# Editing a miniprotein binder for an IS200-family transposase

The target, an IS200-family transposase sequence from the Parcubacteria group: MITVNLHILLFSLQIHLCWITKYRYKVLKDQIGQRAKTLIRRICTEENVEIISGSISPDHVHLLVSIDPSLSISKLVKYLKGKTSRRLQMEFPELGKKYWEQHLWARGYFAVTVGNVTAKMIEEYINHHFEGKEHEDSFRVEQ

The starting binder, 93 residues long: QKILDFKFKVDEDNNVEMSLITDDGEEYKVELKYKKSKKMTKEEKKSYYFLLAIALNTLELFLKAEGLKPDYRFEYRGKKYSFDEFKEFVEKQ

The predicted pose of the binder on its target:
């Protein structure tokens, strides 16, 4: 809790999230990656979660989000992982076959609360693959 | 600034909590949520160590933001590591 309340009294919490594909299969490319981005945005909108920055790499997802302090991080991650796993496997039969219609995502997730200064450093870390490229979108799919 | 206290804990469910306390009272807490209390398969270990690497990178970013260096040692399953050694170990898993 001290990391949440250390120096800055925040009206919202900024959270860095990361989770990965089961077996680290590099499946989040092209259409699948773009659809995962759309689904994640939709779920976050429905949960009143603002995406500050994010990236979808072929085998993992990074999100930097702003949330209401009353929102359970574990519940948010459960929604994100569960709904995207079901929708992506339904919409992409080859993905459903690869995972035998089971879990798309590996067990576990990373989460940490961040302050405004450290959020910029986390954002740069998330976007390392896009360094040197002009960005119009803070939530991108790695090409 | 100096690190007064460092805590590194892996619980029976393989959740990780790291915390640092500096001499001016700042505390940094980084956690990995995994929730598996039995032996991990080889595939599960790869996933776990990937997330642990992210946690270590995040801790390093927080320390750099405060102008601090990690000069403590990790003990993990009976072996001691510097921060850089532990980071390398985790990344090679």
């Amino acid at each position: 809790m001290i990391t949440v309340n250390l120096h800055i009294l925040l009206f919202s919490l900024q959270i860095h999230l990361c989770w990965i594909t089961k077996y680290r299969y590099k499946v989040l490319k092209d259409q699948i990656g773009q659809r995962a981005k759309t689904l994640i945005r939709r779920i976050c909108t429905e949960e009143n979660v603002e995406i500050i920055s994010g990236s979808i790499s072929p085998d993992h997802v990074h999100l930097l989000v702003s949330i209401d302090p009353s929102l359970s991080i574990s519940k948010l991650v459960k929604y994100l992982k569960g709904k995207t796993s079901r929708r992506l496997q339904m919409e992409f039969p080859e993905l459903g076959k690869k995972y035998w219609e089971q879990h798309l995502w590996a067990r576990g997730y990373f989460a940490v609360t961040v302050g405004n200064v450290t959020a910029k450093m986390i954002e740069e870390y998330i976007n390392h693959h896009f360094e040197g490229k002009e960005h119009e979108d803070s939530f991108r799919v790695e090409q | 600034q100096k690190i007064l206290d460092f805590k590194f804990k892996v619980d029976e469910d393989n959740n990780v909590e790291m915390s640092l306390i500096t001499d001016d009272g700042e505390e940094y807490k980084v956690e990995l949520k995994y929730k598996k209390s039995k032996k991990m398969t080889k595939e599960e270990k790869k996933s776990y160590y990937f997330l642990l690497a992210i946690a270590l990178n995040t801790l390093e970013l927080f320390l750099k933001a405060e102008g601090l260096k990690p000069d403590y040692r990790f003990e993990y399953r009976g072996k001691k590591y510097s921060f850089d050694e532990f980071k390398e170990f985790v990344e090679k898993q």

The site spans target strands that include C18, I20, H60 and Y109 through V114, along with loops carrying Y23, R24 and R107. At the start, the binder's third strand pairs with the target backbone at Y109, while its first helix lies across I20 and F110 and reaches toward M121 and Y125.

Every structure here, and every verdict on binding, comes from computation rather than measurement. Each design makes one edit to the reference, meaning the best design so far.

## F50L

How does the F50L design bind compared with the reference?

Result: It is predicted to bind about as well. In the binder's helix, F50 rests against the target's I20, R24 and H60. Leucine keeps I20 and R24 but lets go of H60, so a smaller hydrophobic side chain seems adequate. The starting design remains the reference.

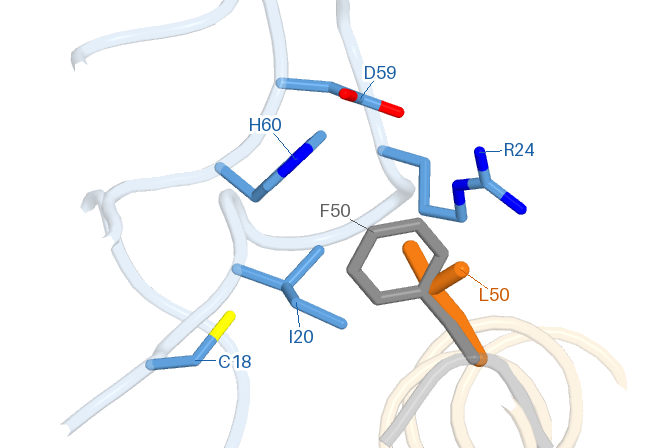
F50L near target I20, R24 and H60, with the old side chain gray, the new one orange and target residues blue. Each close-up shows one of several predicted models, with close polar atoms joined by dashes; the text follows the consensus of the predictions, so the two can differ.

## E31D

How would E31D change the interaction?

Result: It likely wouldn't change it, by prediction. On the binder's third strand, E31 only grazes target F110 and A111. The aspartate design forms a hydrogen bond to Y109 and a backbone pairing with A111, yet these bring no clear benefit, and the edit is set aside.

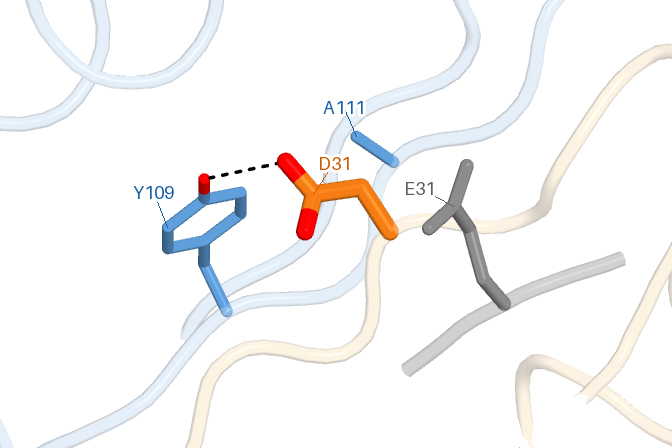
E31D beside target Y109 and A111.

## E43Y

Is E43Y favourable or unfavourable for binding?

Result: Neither; it looks neutral in the model. Binder helix residue E43 lies against target Y23 and hydrogen-bonds to its backbone. Tyrosine keeps the packing without the bond, suggesting that the bond is dispensable. The reference stands.

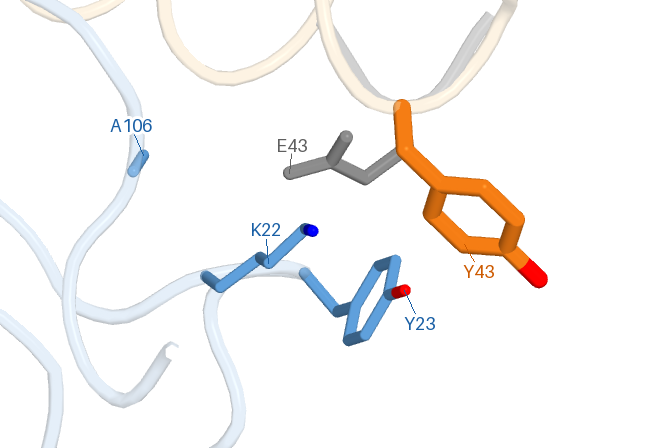
E43Y with target K22, Y23 and A106.

## F62W

Is F62W a gain, a loss or neutral?

Result: Neutral, as computed. Farther along the binder's helix, F62 touches target V112, V114 and T118. The larger tryptophan keeps only T118, so its extra bulk buys no extra packing. F62 stays.

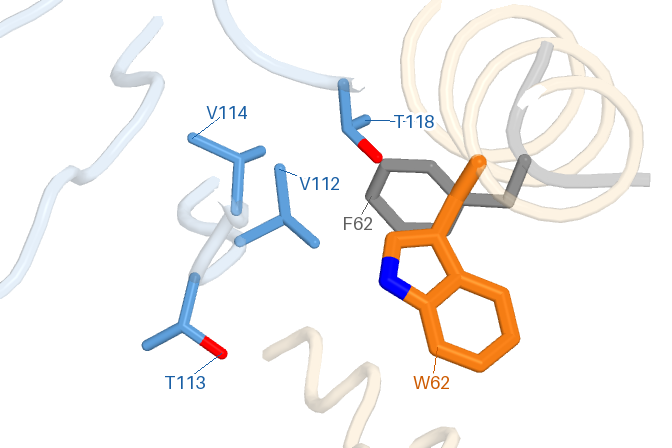
F62W near target V112, V114 and T118.

## E43K

Does E43K gain or lose affinity?

Result: Neither gain nor loss is predicted. Lysine still leans on target Y23, and trades glutamate's bond to that backbone for one to target Y25. With acidic, aromatic and basic residues faring alike, this helix position appears permissive. E43 is retained.

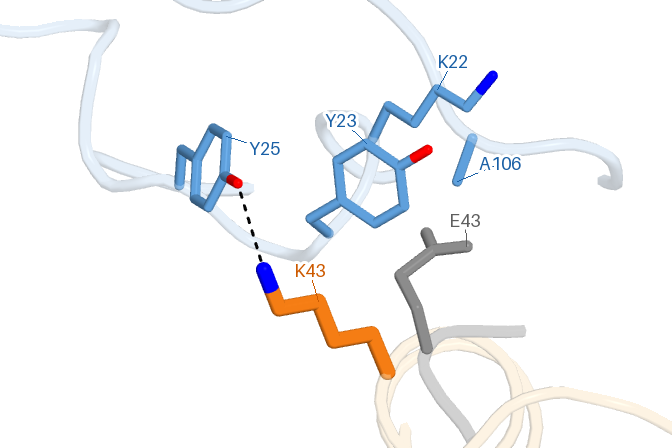
E43K with target K22, Y23 and Y25.

## L51D

How does the L51D design compare with the reference?

Result: It is predicted to bind far more weakly. L51 points from the binder's helix onto target C18, G108 and Y109. With aspartate, the complex cannot be placed reliably, so there are no new contacts to read. Burying a charge in this largely nonpolar patch is probably costly, and the edit is dropped.

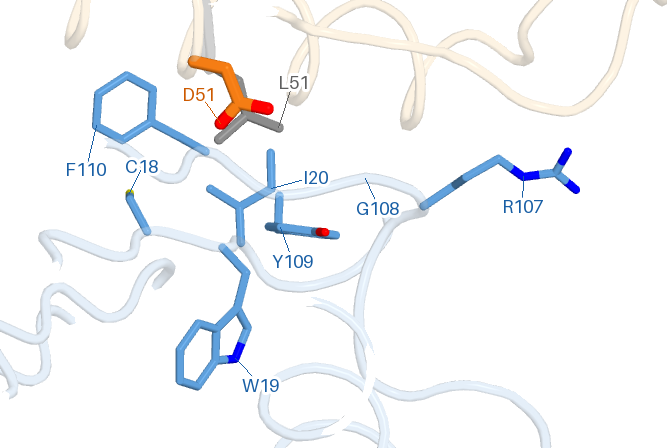
L51D laid onto the earlier design's pose, near target C18, G108 and Y109.

## L61A

What would L61A do to the interaction?

Result: It is expected to leave it much the same. Binder helix residue L61 covers target M121 and Y125, whereas alanine just brushes M121. Binder F62 also loses target V114. This end of the interface seems to contribute little, and the reference is unchanged.

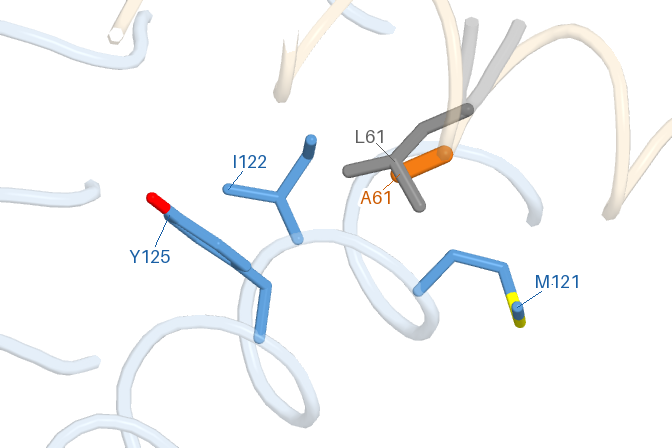
L61A facing target M121, I122 and Y125.

## A55M

Is A55M favourable or unfavourable?

Result: Favourable, according to the prediction. Both alanine and methionine reach target F110 from the binder's helix, but the long, flexible methionine plausibly covers the ring better. Elsewhere, binder Y28 gains target V112 and binder L51 gains target I20, while binder E43, S47 and F62 each give up a contact, so the benefit may not be purely local. The A55M design becomes the reference.

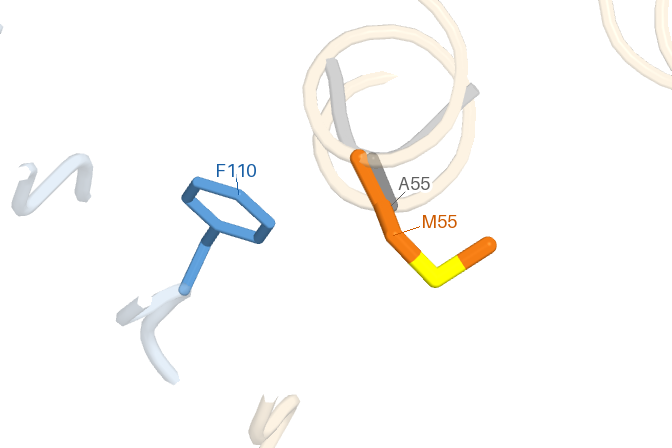
A55M against target F110.

## E66Q

Does E66Q count as a gain, a loss or neutral?

Result: Neutral, in the model. Glutamate and glutamine both merely skim target T118 from the binder's helix. A charge this peripheral probably has little to act on, and the edit is not kept.

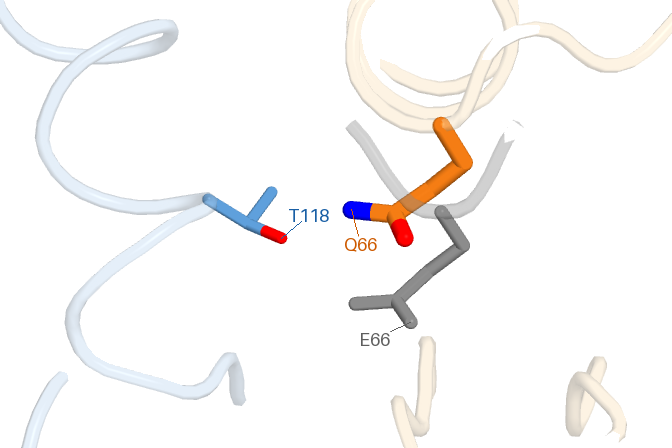
E66Q near target T118.

## S47M

Does S47M gain or lose affinity?

Result: It loses predicted affinity. In the binder's helix, S47 makes only light contact with target I20, T21, R24 and A106. Methionine packs against I20, K22 and A106, but farther away, binder N57 loses its hydrogen bond to target Y125 and binder L61 leaves target M121. A long nonpolar side chain here may nudge the helix out of place. S47 stays.

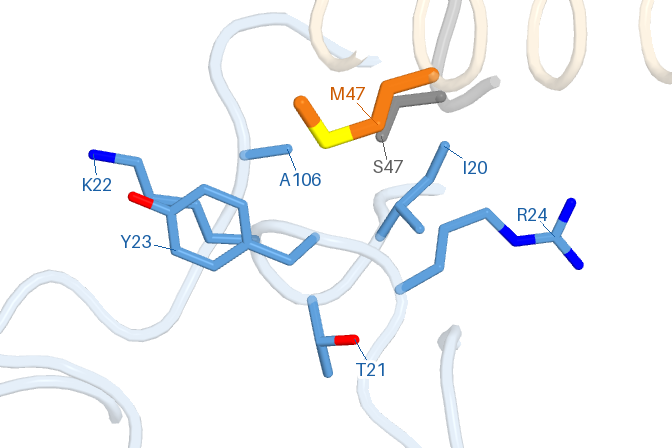
S47M among target I20, K22, R24 and A106.

## K33Y

How does the K33Y design bind relative to the reference?

Result: It is modelled as binding more weakly. K33, on the binder's third strand, pairs with target Y109 through the backbone and also packs against it. Tyrosine does both too, so the local contacts don't explain the decline. Elsewhere, binder Y28 loses target V112 and binder N57 its bond to target Y125. The edit is discarded.

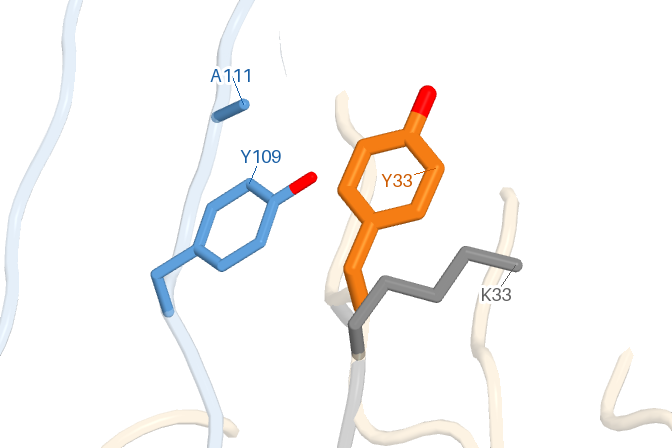
K33Y beside target Y109 and A111.

## K33I

How would K33I change the interaction?

Result: It is predicted to weaken it sharply. Lysine's strand pairing with target Y109 gives way to a complex too uncertain to interpret. Isoleucine generally suits strands, and nothing in the contacts accounts for so large a drop. The A55M design remains the reference.

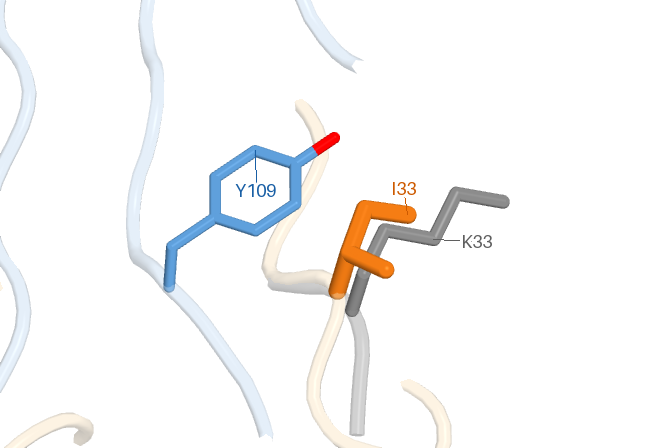
K33I beside target Y109.

## K36Q

Is K36Q favourable or unfavourable for binding?

Result: Unfavourable, as computed. K36 sits in a binder loop against target R107. Glutamine removes a positive charge next to that arginine and adds a hydrogen bond to it, while binder E31 gains target A111. However, binder Y28, N57 and L61 lose their holds on target V112, Y125 and M121, respectively, which may outweigh those gains. K36 is kept.

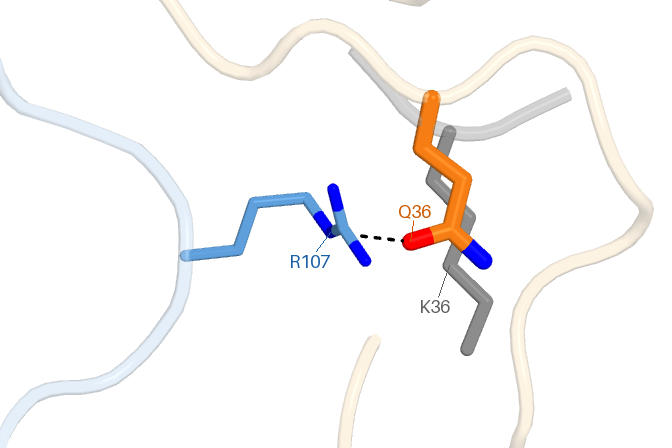
K36Q next to target R107.

## L32G

Is L32G a gain, a loss or neutral?

Result: A large predicted loss. L32, on the binder's third strand, hardly meets target Y109, yet with glycine no dependable binding arrangement emerges. Glycine removes a hydrophobic side chain and loosens the backbone, so it may unsettle the strand that pairs with the target. The edit is dropped.

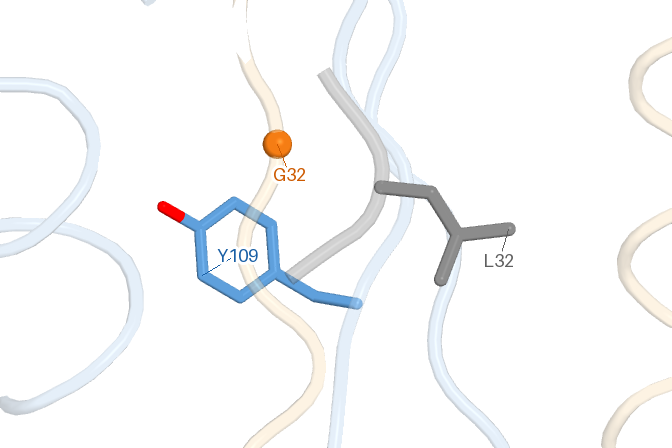
L32G laid onto the earlier design's pose, near target Y109.

## Y34W

Does Y34W gain or lose affinity?

Result: It gains predicted affinity. In the binder's loop, tyrosine and tryptophan both lie against target R107, and the larger ring may give the arginine a better surface. The binder also shifts: its L32, F50 and L51 pick up target F110, D59 and G108, respectively, while its Y28, V30 and I54 release V112, F110 and H62. That repositioning could contribute too. Y34W joins A55M in the reference.

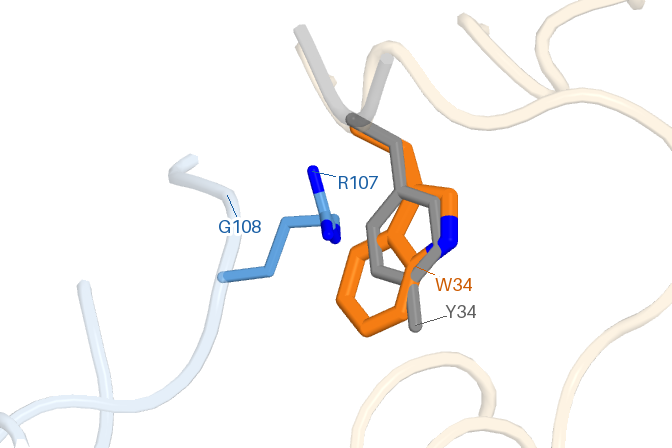
Y34W with target R107 and G108.

## S47D

How does the S47D design compare with the reference?

Result: It is predicted to bind far more tightly. Serine only grazes target I20 and A106 from the binder's helix. Aspartate packs against both, hydrogen-bonds to the target's Y23 backbone and forms a salt bridge with its R24. Binder E43 now bridges to R24 too, although binder K46 brings a like charge close and binder L51 and I54 each shed a contact.

A short, acidic side chain seems to meet this loop's polar needs in a way that methionine, tried on an earlier reference, cannot. S47D is carried forward.

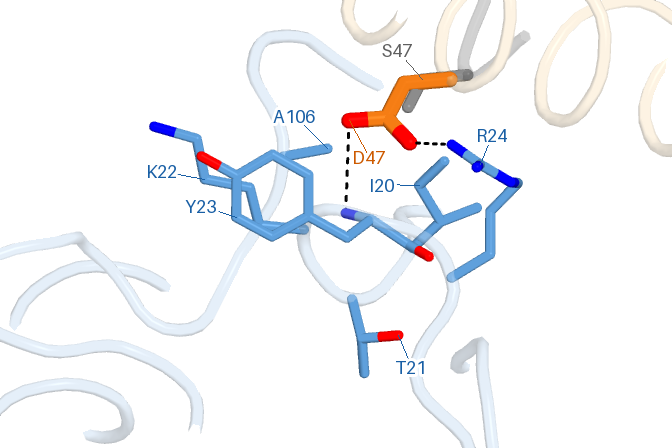
S47D among target I20, Y23, R24 and A106.

## K33I, alongside Y34W and S47D

What would K33I do to the interaction in this setting?

Result: Little or nothing, by prediction. Isoleucine preserves both lysine's backbone pairing with target Y109 and its packing there. The earlier steep drop therefore appears to depend on context, perhaps because the binder is now better anchored. With no clear gain, K33 stays.

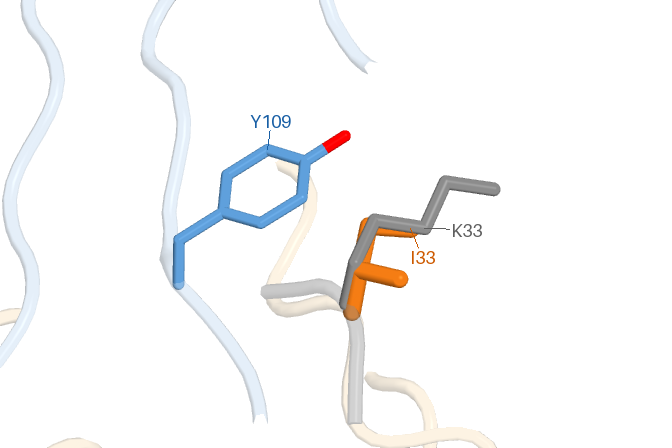
K33I next to target Y109.

## L51I

Is L51I favourable or unfavourable?

Result: Neither; the model finds it neutral. Binder helix residue L51 now touches target C18, I20, Y109 and F110, and isoleucine keeps all but C18. Binder F62 also loses target V114. Set beside L51D, this suggests that nonpolar character matters more than exact shape. The reference stands.

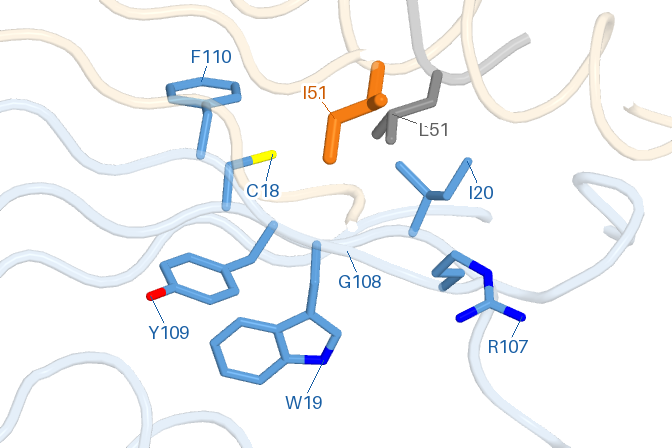
L51I among target C18, I20, Y109 and F110.

## L32G, alongside Y34W and S47D

Is L32G a gain, a loss or neutral here?

Result: A large computed loss. Binder strand residue L32 now packs against target F110, whereas glycine scarcely reaches Y109 or F110. Binder W34 and I54 gain target G108 and C18, but binder F62 loses V114. Since glycine fares badly whether or not leucine is packed on F110, L32 probably supports the binder's own strand as well. The edit is not kept.

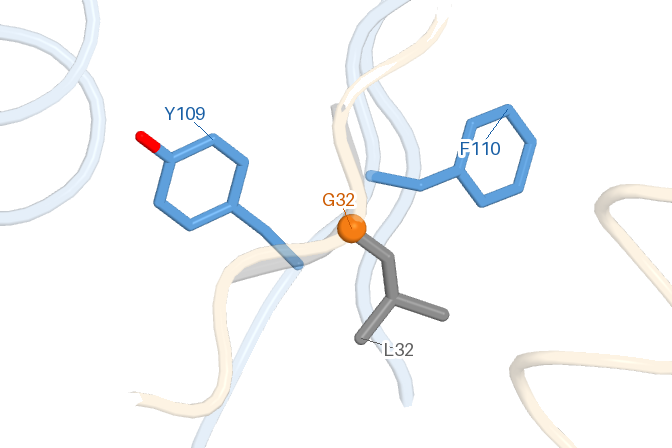
L32G near target Y109 and F110.

## The final design

The best design combines Y34W, S47D and A55M. It has a confidently modelled interface and is predicted to bind far better than the start.

Its sequence: QKILDFKFKVDEDNNVEMSLITDDGEEYKVELKWKKSKKMTKEEKKDYYFLLAIMLNTLELFLKAEGLKPDYRFEYRGKKYSFDEFKEFVEKQ

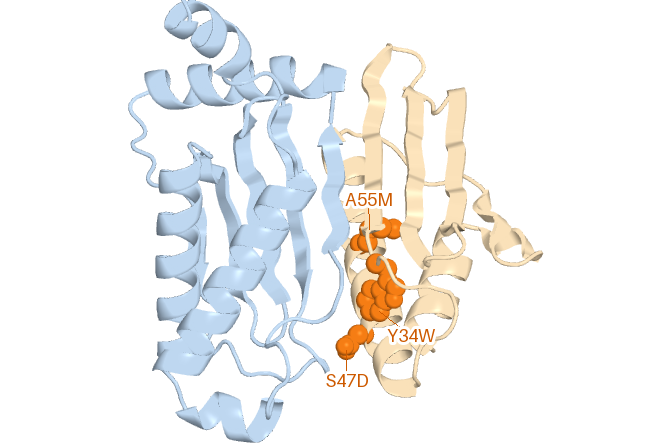
The final complex, with the target pale blue, the binder pale orange and side chains that differ from the start as orange spheres.

## What this target wants

The predictions favor a binder strand that pairs along the target's edge, with binder E27, K29, E31 and K33 meeting the backbone of target G115, T113, A111 and Y109. Beside it, they favor nonpolar cover for target I20 and F110: leucine at binder 32, phenylalanine or leucine at 50, leucine or isoleucine at 51, and methionine at 55. At the target's loops, they favor tryptophan at binder 34 against R107, and aspartate at 47 to engage R24 and the Y23 backbone.

They disfavor glycine at binder 32, aspartate at 51 and, in the settings tried, methionine at 47 and glutamine at 36. Lysine is the safer choice at 33, where tyrosine costs predicted binding and isoleucine's effect depends on context. Binder positions 31, 43, 61, 62 and 66 tolerate the edits tried, but none of those edits brings a clear predicted gain.